Q: A glutamate on a strand of the target, the thioesterase PaaD, meets all three binding loops of this nanobody. What surrounds it?

Target sequence: MSTGSITAREMFDADQASQALGIEISELAPGSATVTVTVGETMVNGHGITHGGYVFLLADTAFALACNGYEDSAVAARADIRFLRPTRLGDTLTAVATEKARGGRSGIYDVTVRNGNTVVAEFRGDSRTITR

Starting nanobody: QVQLQESGGGLVQAGGSLRLTCALSERFRNANILGWFRQPPGKEREFVASLRWNRGTTHYTDSVKGRFTISRDNAENTLYLQMNSLKTEDTAVYYCAAGSFTTTTTEESYAYWGQGTQVTVSS

The predicted pose of the binder on its target:
Amino acid sequence: MSTGSITAREMFDADQASQALGIEISELAPGSATVTVTVGETMVNGHGITHGGYVFLLADTAFALACNGYEDSAVAARADIRFLRPTRLGDTLTAVATEKARGGRSGIYDVTVRNGNTVVAEFRGDSRTITR
Amino acid sequence: QVQLQESGGGLVQAGGSLRLTCALSERFRNANILGWFRQPPGKEREFVASLRWNRGTTHYTDSVKGRFTISRDNAENTLYLQMNSLKTEDTAVYYCAAGSFTTTTTEESYAYWGQGTQVTVSS
């Protein structure tokens, strides 16, 4: 068990927003993470369509776990998302974060969000390590 | 500092009942995945039960199904294990735990653990 993976777990367990939504980790390693959520009633509009902010939050959670898998803590410096398809109440979404580059205090991560086999969003996050 | 604290253990006759309590510190107010494990004398710690709070689902090891019930009082921020029809093989130190992984049945899925409470079932 790597020290970075323990740090990422501890940070996630302190993440009240993600815990309240029922976001779960299915895979975790330095530079990568997979998280899932089932779209609940508090996450949708009156037509049962998921608010994009929750799709962003899921992707951001995967990103945060992936970049915090090392000795130093990291924070988001920048993030963007492209919403490709809507999702609905009862859908189970999976976000897979993969490190694309890491150098110095910076990292770049892509997160693909899927509903089953269908890509519903693509996310990129830039991380910055912080000194304690 | 103590983040999860078990209580309610003790000596009980076979066939009896006992309710274990796990007080959760405020940081676990929104915890989704909670579990109970036990360590029988001279054996490794083993999975007993888990609760996935947001979905309202539970999972139990086979040897306790129908006899044990995991539940949570969200207002009191407290996790319970109701143990009925106790058997001598249920003798163990019982631990509560909090985690975040989809797999709920392994120790590695839980980052936070209580100190344990002894349950002894006499014949």
């Amino acid at each position: 068990m790597s020290t970075g993976s323990i740090t990422a777990r501890e940070m996630f367990d302190a993440d009240q927003a993600s815990q309240a939504l029922g976001i779960e980790i299915s895979e975790l390693a330095p530079g990568s993470a997979t998280v899932t959520v089932t779209v609940g009633e508090t996450m949708v509009n009156g037509h049962g369509i998921t608010h994009g902010g929750y799709v962003f939050l899921l992707a951001d959670t995967a990103f945060a776990l992936a970049c915090n898998g090392y000795e130093d803590s990291a924070v988001a410096a920048r993030a963007d998302i492209r919403f490709l398809r809507p999702t609905r109440l009862g859908d189970t979404l999976t976000a897979v974060a993969t490190e694309k580059a890491r150098g110095g205090r910076s990292g770049i991560y892509d997160v693909t969000v899927r509903n089953g086999n269908t890509v519903v969003a693509e996310f990129r996050g830039d991380s910055r390590t912080i000194t304690r | 500092q103590v983040q999860l604290q078990e209580s309610g253990g003790g000596l009980v006759q076979a066939g009896g009942s006992l309710r274990l309590t796990c007080a959760l510190s405020e940081r676990f107010r929104n915890a989704n995945i909670l579990g109970w494990f036990r360590q029988p004398p001279g054996k490794e710690r083993e999975f007993v039960a888990s609760l996935r709070w947001n979905r309202g689902t539970t999972h139990y090891t086979d040897s306790v199904k129908g006899r044990f019930t995991i539940s949570r009082d969200n207002a009191e921020n407290t996790l319970y294990l109701q143990m009925n029809s106790l058997k001598t093989e249920d003798t163990a130190v019982y631990y509560c735990a909090a985690g975040s992984f989809t797999t709920t049945t392994t120790e590695e899925s839980y980052a936070y653990w209580g100190q344990g409470t002894q349950v002894t079932v006499s014949s």

A: The site spans that strand and a neighbouring helical stretch. Numbering is sequential along each chain, not by an antibody scheme. Every structure and binding effect here is a computational prediction, not a measurement.

Q: The nanobody's Asn30, in CDR1, hydrogen-bonds to the target's Gln16 and also touches Gln19 and Ala20. How does Asn30 to Tyr stack up against the start?

A: Roughly level in predicted binding, so the start remains the running best. Tyrosine touches the same residues without the hydrogen bond, and the nanobody's Ala111 now meets the target's Arg9. Gains and losses may cancel.

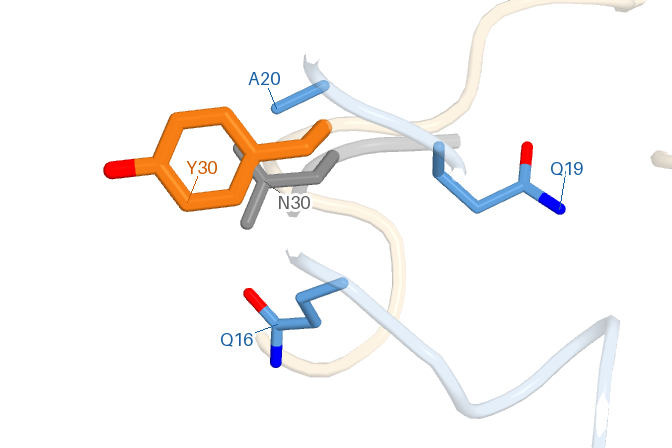
Asn30 to Tyr beside Gln16, Gln19 and Ala20, with the old side chain gray, the new one orange and target residues blue. Each close-up shows one of several predicted models, with close polar atoms joined by dashes; the description keeps to bonds found in a majority of the models.

Q: In CDR2, Arg52 salt-bridges the target's Glu24, while Asn54 hydrogen-bonds to Ala20's backbone and touches Gly22. Would Arg52 to Met with Asn54 to Gln be a stronger or weaker candidate?

A: Far weaker, the prediction suggests, with no reliable placement on the target. Methionine cannot pair with Glu24's charge, a plausible cause, though the glutamine may contribute.

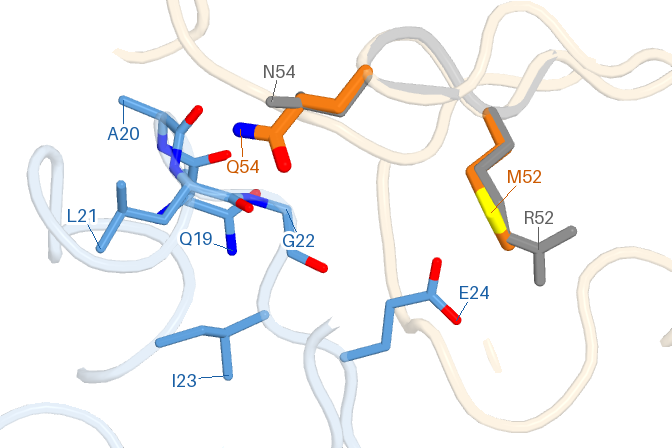
Arg52 to Met and Asn54 to Gln, overlaid on the earlier pose near target residues Gln19 to Glu24.

Q: Tyr112, in CDR3, rests against the target's Asp13. Where does Tyr112 to His stand?

A: Ahead in predicted binding, and it becomes the running best. Histidine keeps the contact and adds a hydrogen bond to Asp13. Its smaller ring probably positions a donor better for that carboxylate.

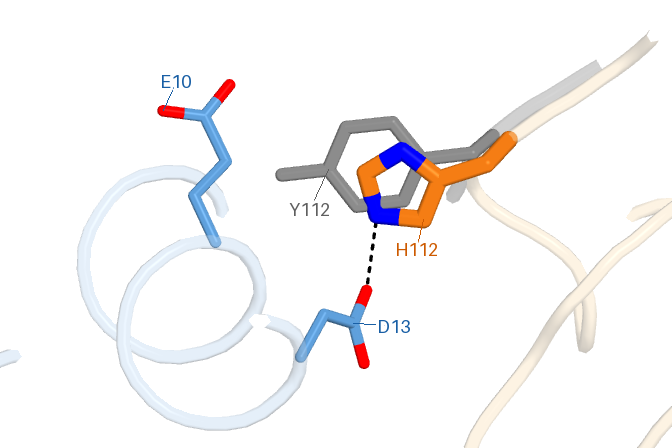
Tyr112 to His beside the target's Glu10 and Asp13.

Q: Ile33, in CDR1, leans on the target's Glu24, and Asn30 still bonds to Gln16. How does Asn30 to Tyr with Ile33 to Leu compare?

A: It is predicted to fall far behind. Tyr30 loses that bond and Leu33 makes no lasting target contact. The nanobody's Asn32 and Asn54 lose hydrogen bonds to Glu24 and Ala20, although its Arg55 gains a salt bridge to Glu24. Tyr30 alone was neutral earlier, so suspicion falls on leucine's different branching, without proof.

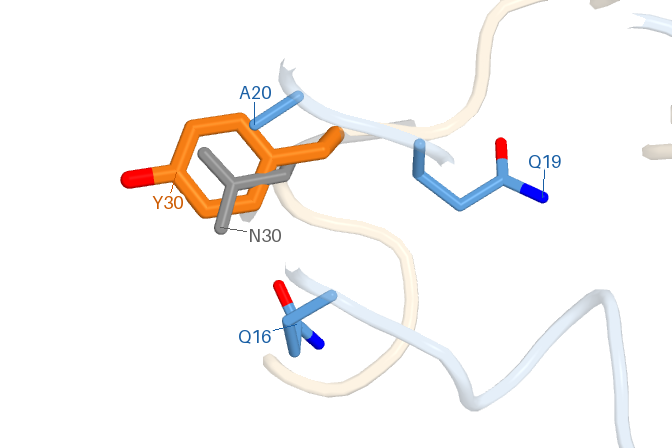
Asn30 to Tyr, from the double mutant, beside the target's Gln16, Gln19 and Ala20.

Q: Phe101, in CDR3, nestles among the target's Met1, Arg9, Ile25 and Leu28. Is Phe101 to Gly stronger or weaker?

A: Much weaker by prediction, with no dependable binding pose. Glycine leaves this largely hydrophobic patch uncovered and may loosen the loop, so the ring looks like an anchor.

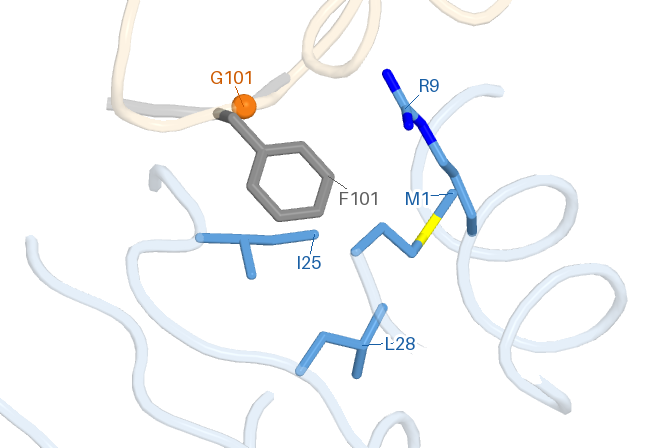
Phe101 to Gly, overlaid on the earlier pose among the target's Met1, Arg9, Ile25 and Leu28.

Q: Arg52 pairs with the target's Glu24, and Asn54 bonds to Ala20's backbone. Where does Arg52 to Lys with Asn54 to Val stand?

A: Ahead in the modelling, and both mutations carry forward. Lysine keeps the salt bridge, while valine gives up the hydrogen bond and lies against the target's Leu21 and Gly22. The nanobody's Ser100 gains a bond to Gln19 as Asn32 loses one to Glu24. Retained charge plus nonpolar contact may explain the gain, but this mutant cannot divide the credit.

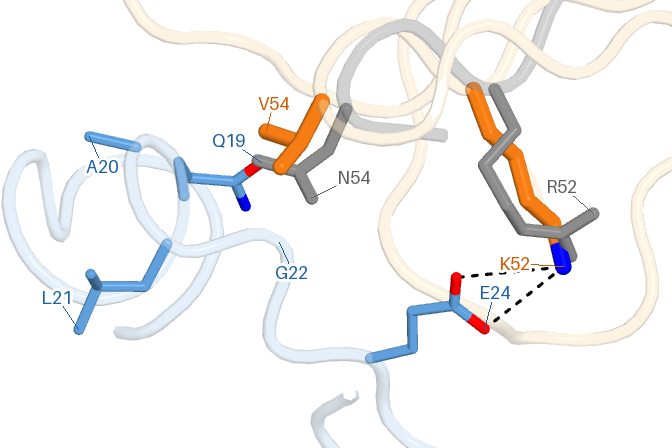
Arg52 to Lys and Asn54 to Val near the target's Leu21, Gly22 and Glu24.

Q: Trp53, in CDR2, has no consistent target contact, and Ser109, in CDR3, just grazes the target's Arg9. How does Trp53 to Arg with Ser109 to Asn stack up?

A: It is predicted to bind better and becomes the running best. Arg53 only brushes the target's Gln19 and Ala20, Asn109's backbone hydrogen-bonds to Arg9, and Ser100's bond to Gln19 disappears. The loop may sit better against Arg9, but either mutation could be responsible.

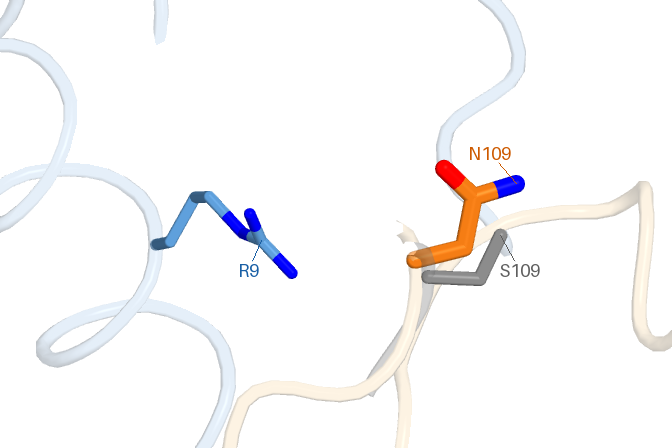
Ser109 to Asn beside the target's Arg9.

Q: Asn30 bonds to the target's Gln16, and Val54 covers Leu21 and Gly22. Would Asn30 to Tyr with Val54 to His be stronger or weaker?

A: Weaker, the prediction says. Tyr30 again touches Gln16 without bonding. His54 keeps valine's contacts and adds a bond to Leu21's backbone, while the nanobody's Asn32 loses touch with Gly22. The larger rings may shift the loops, though neither can be blamed alone.

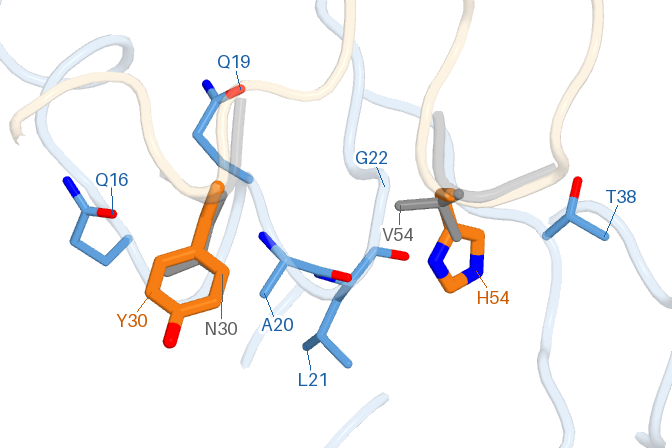
Asn30 to Tyr and Val54 to His near the target's Gln16, Ala20, Leu21 and Gly22.

Q: Ser100, in CDR3, touches the target's Phe12, hydrogen-bonds to Asp13 and pairs backbone to backbone with Ile25. Where does Ser100 to Arg stand?

A: Far behind in predicted binding. Arginine keeps the backbone pairing and forms a salt bridge with Asp13, but the nanobody's Asn32 and Asn109 lose their backbone bonds to Gln19 and Arg9. Its bulk probably pushes the surrounding interface apart.

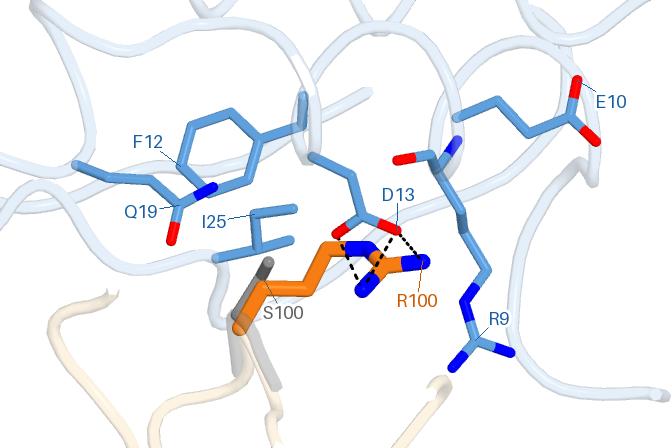
Ser100 to Arg among target residues including Phe12, Asp13 and Ile25.

Q: Tyr110, in CDR3, makes only glancing contact with the target's Arg9. How does Tyr110 to Asp compare?

A: Far behind, with no trustworthy complex predicted. So slight a contact does not explain this. The ring may support the loop's shape, or aspartate may be repelled by the target's nearby Glu10 and Asp13.

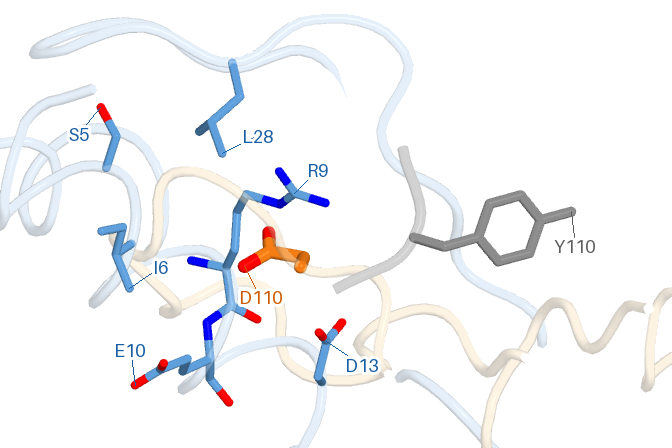
Tyr110 to Asp, overlaid on the earlier pose near the target's Arg9, Glu10 and Asp13.

Q: Arg27, in CDR1, bonds through its backbone to the target's Gln16. Thr102, in CDR3, bonds to Glu24 and Ile25's backbone and touches Ser26. Is Arg27 to Pro with Thr102 to Ser stronger or weaker?

A: Weaker, as modelled. Pro27 keeps the Gln16 bond, and Ser100 regains its bond to Gln19. Ser102 holds Glu24 and the backbone pairing, but loses a further bond to Ile25 and the Ser26 contact. Threonine's methyl may steady this arrangement, although proline could also constrain CDR1.

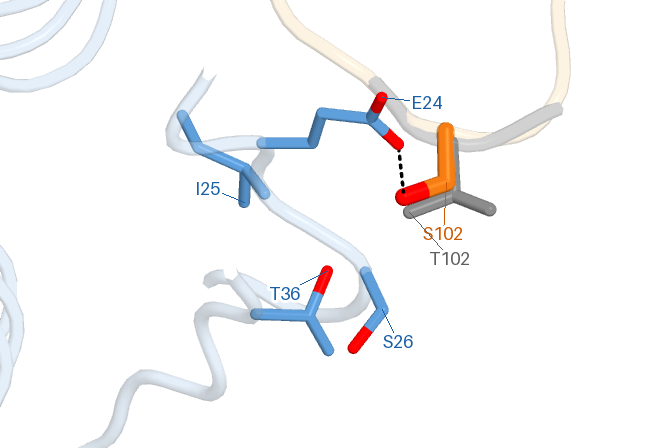
Thr102 to Ser beside the target's Glu24, Ile25, Ser26 and Thr36.

Q: With Ile33 against the target's Glu24 and Tyr110 skimming Arg9, where does Ile33 to Val with Tyr110 to Asp stand?

A: Far behind, and the prediction settles on no clear pose. Asp110 did that alone, so this says little about valine beyond its offering no rescue.

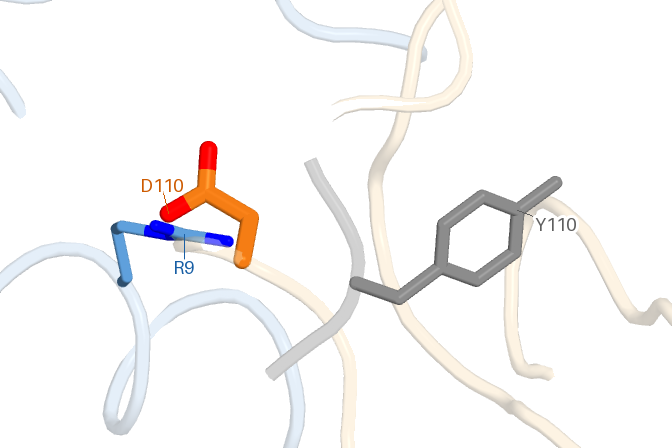
Tyr110 to Asp, from the double mutant, overlaid on the earlier pose beside the target's Arg9.

Q: Ile33 touches the target's Glu24, and Val54 touches Leu21 and Gly22. How does Ile33 to Arg with Val54 to Ala stack up?

A: Predicted binding is far worse, and the docking becomes uncertain. Arginine might crowd the nanobody's Lys52 at Glu24, and alanine offers less nonpolar surface. Either or both could matter.

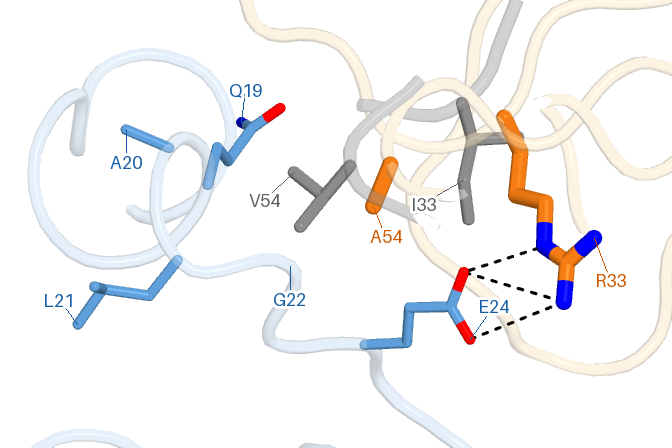
Ile33 to Arg and Val54 to Ala, overlaid on the earlier pose near the target's Leu21, Gly22 and Glu24.

Q: Ser100 sits by the target's Phe12 and bonds to Asp13 and Ile25. Would Ser100 to Asp be stronger or weaker?

A: Far weaker in the prediction, which finds no convincing fit. Aspartate would bring a negative charge up against Asp13. Since arginine also fared badly, the spot seems to suit something small and uncharged.

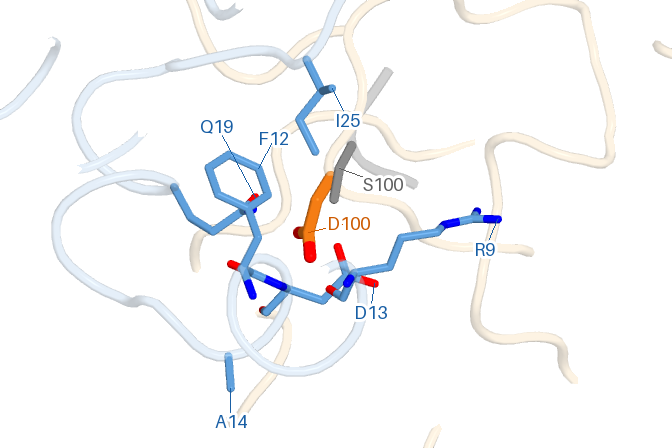
Ser100 to Asp, overlaid on the earlier pose near the target's Phe12, Asp13 and Ile25.

Q: Val54 lies against the target's Leu21 and Gly22. Where does Val54 to Asn, restoring the starting residue, stand?

A: Behind in predicted binding. Asparagine recovers the bond to Ala20's backbone but loses the Leu21 contact. This single mutation shows that valine itself helps here, probably because nonpolar contact is worth more than that hydrogen bond.

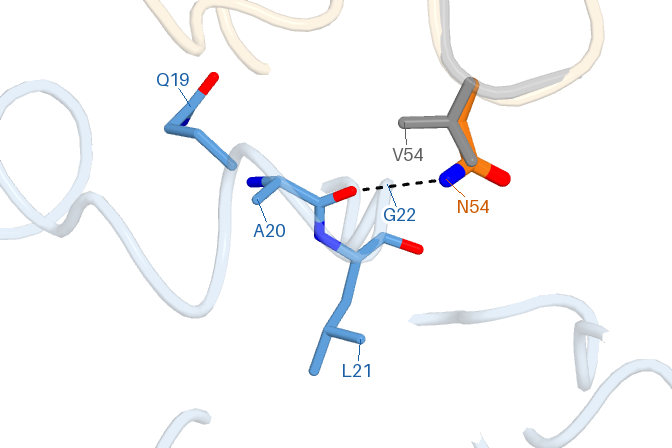
Val54 to Asn beside the target's Gln19, Ala20, Leu21 and Gly22.

Q: Which design is best overall?

A: The one carrying Arg52 to Lys, Trp53 to Arg, Asn54 to Val, Ser109 to Asn and Tyr112 to His. It is predicted to bind far better than the start, with a confidently modelled interface.

Final nanobody: QVQLQESGGGLVQAGGSLRLTCALSERFRNANILGWFRQPPGKEREFVASLKRVRGTTHYTDSVKGRFTISRDNAENTLYLQMNSLKTEDTAVYYCAAGSFTTTTTEENYAHWGQGTQVTVSS

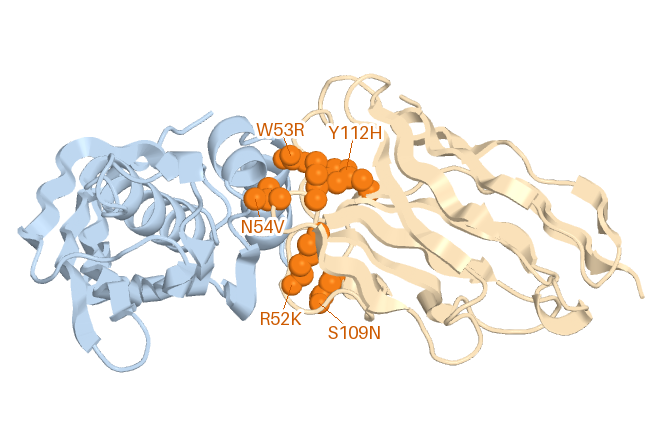
The final complex, with the target pale blue, the nanobody pale orange and side chains that differ from the start as orange spheres.

Q: What does this target want from a binder?

A: The predictions favor a CDR3 that pairs its backbone with the target's Ile25 through a small Ser100 and, probably, a threonine at 102, with Phe101 covering Ile25 and Leu28. The target's Asp13 suits uncharged hydrogen-bond donors, Ser100 and His112, while its Arg9 bonds to the nanobody's backbone at 108 and 109. Its Glu24 appears to want a positive partner at 52 with Ile33 alongside, though both were only changed in double mutants. Its Leu21 and Gly22 suit a compact, nonpolar valine at 54.

The predictions argue against arginine or aspartate at 100, glycine at 101 and aspartate at 110, and tyrosine at 30 offers no gain. An added salt bridge or hydrogen bond is not enough when it costs the surrounding fit.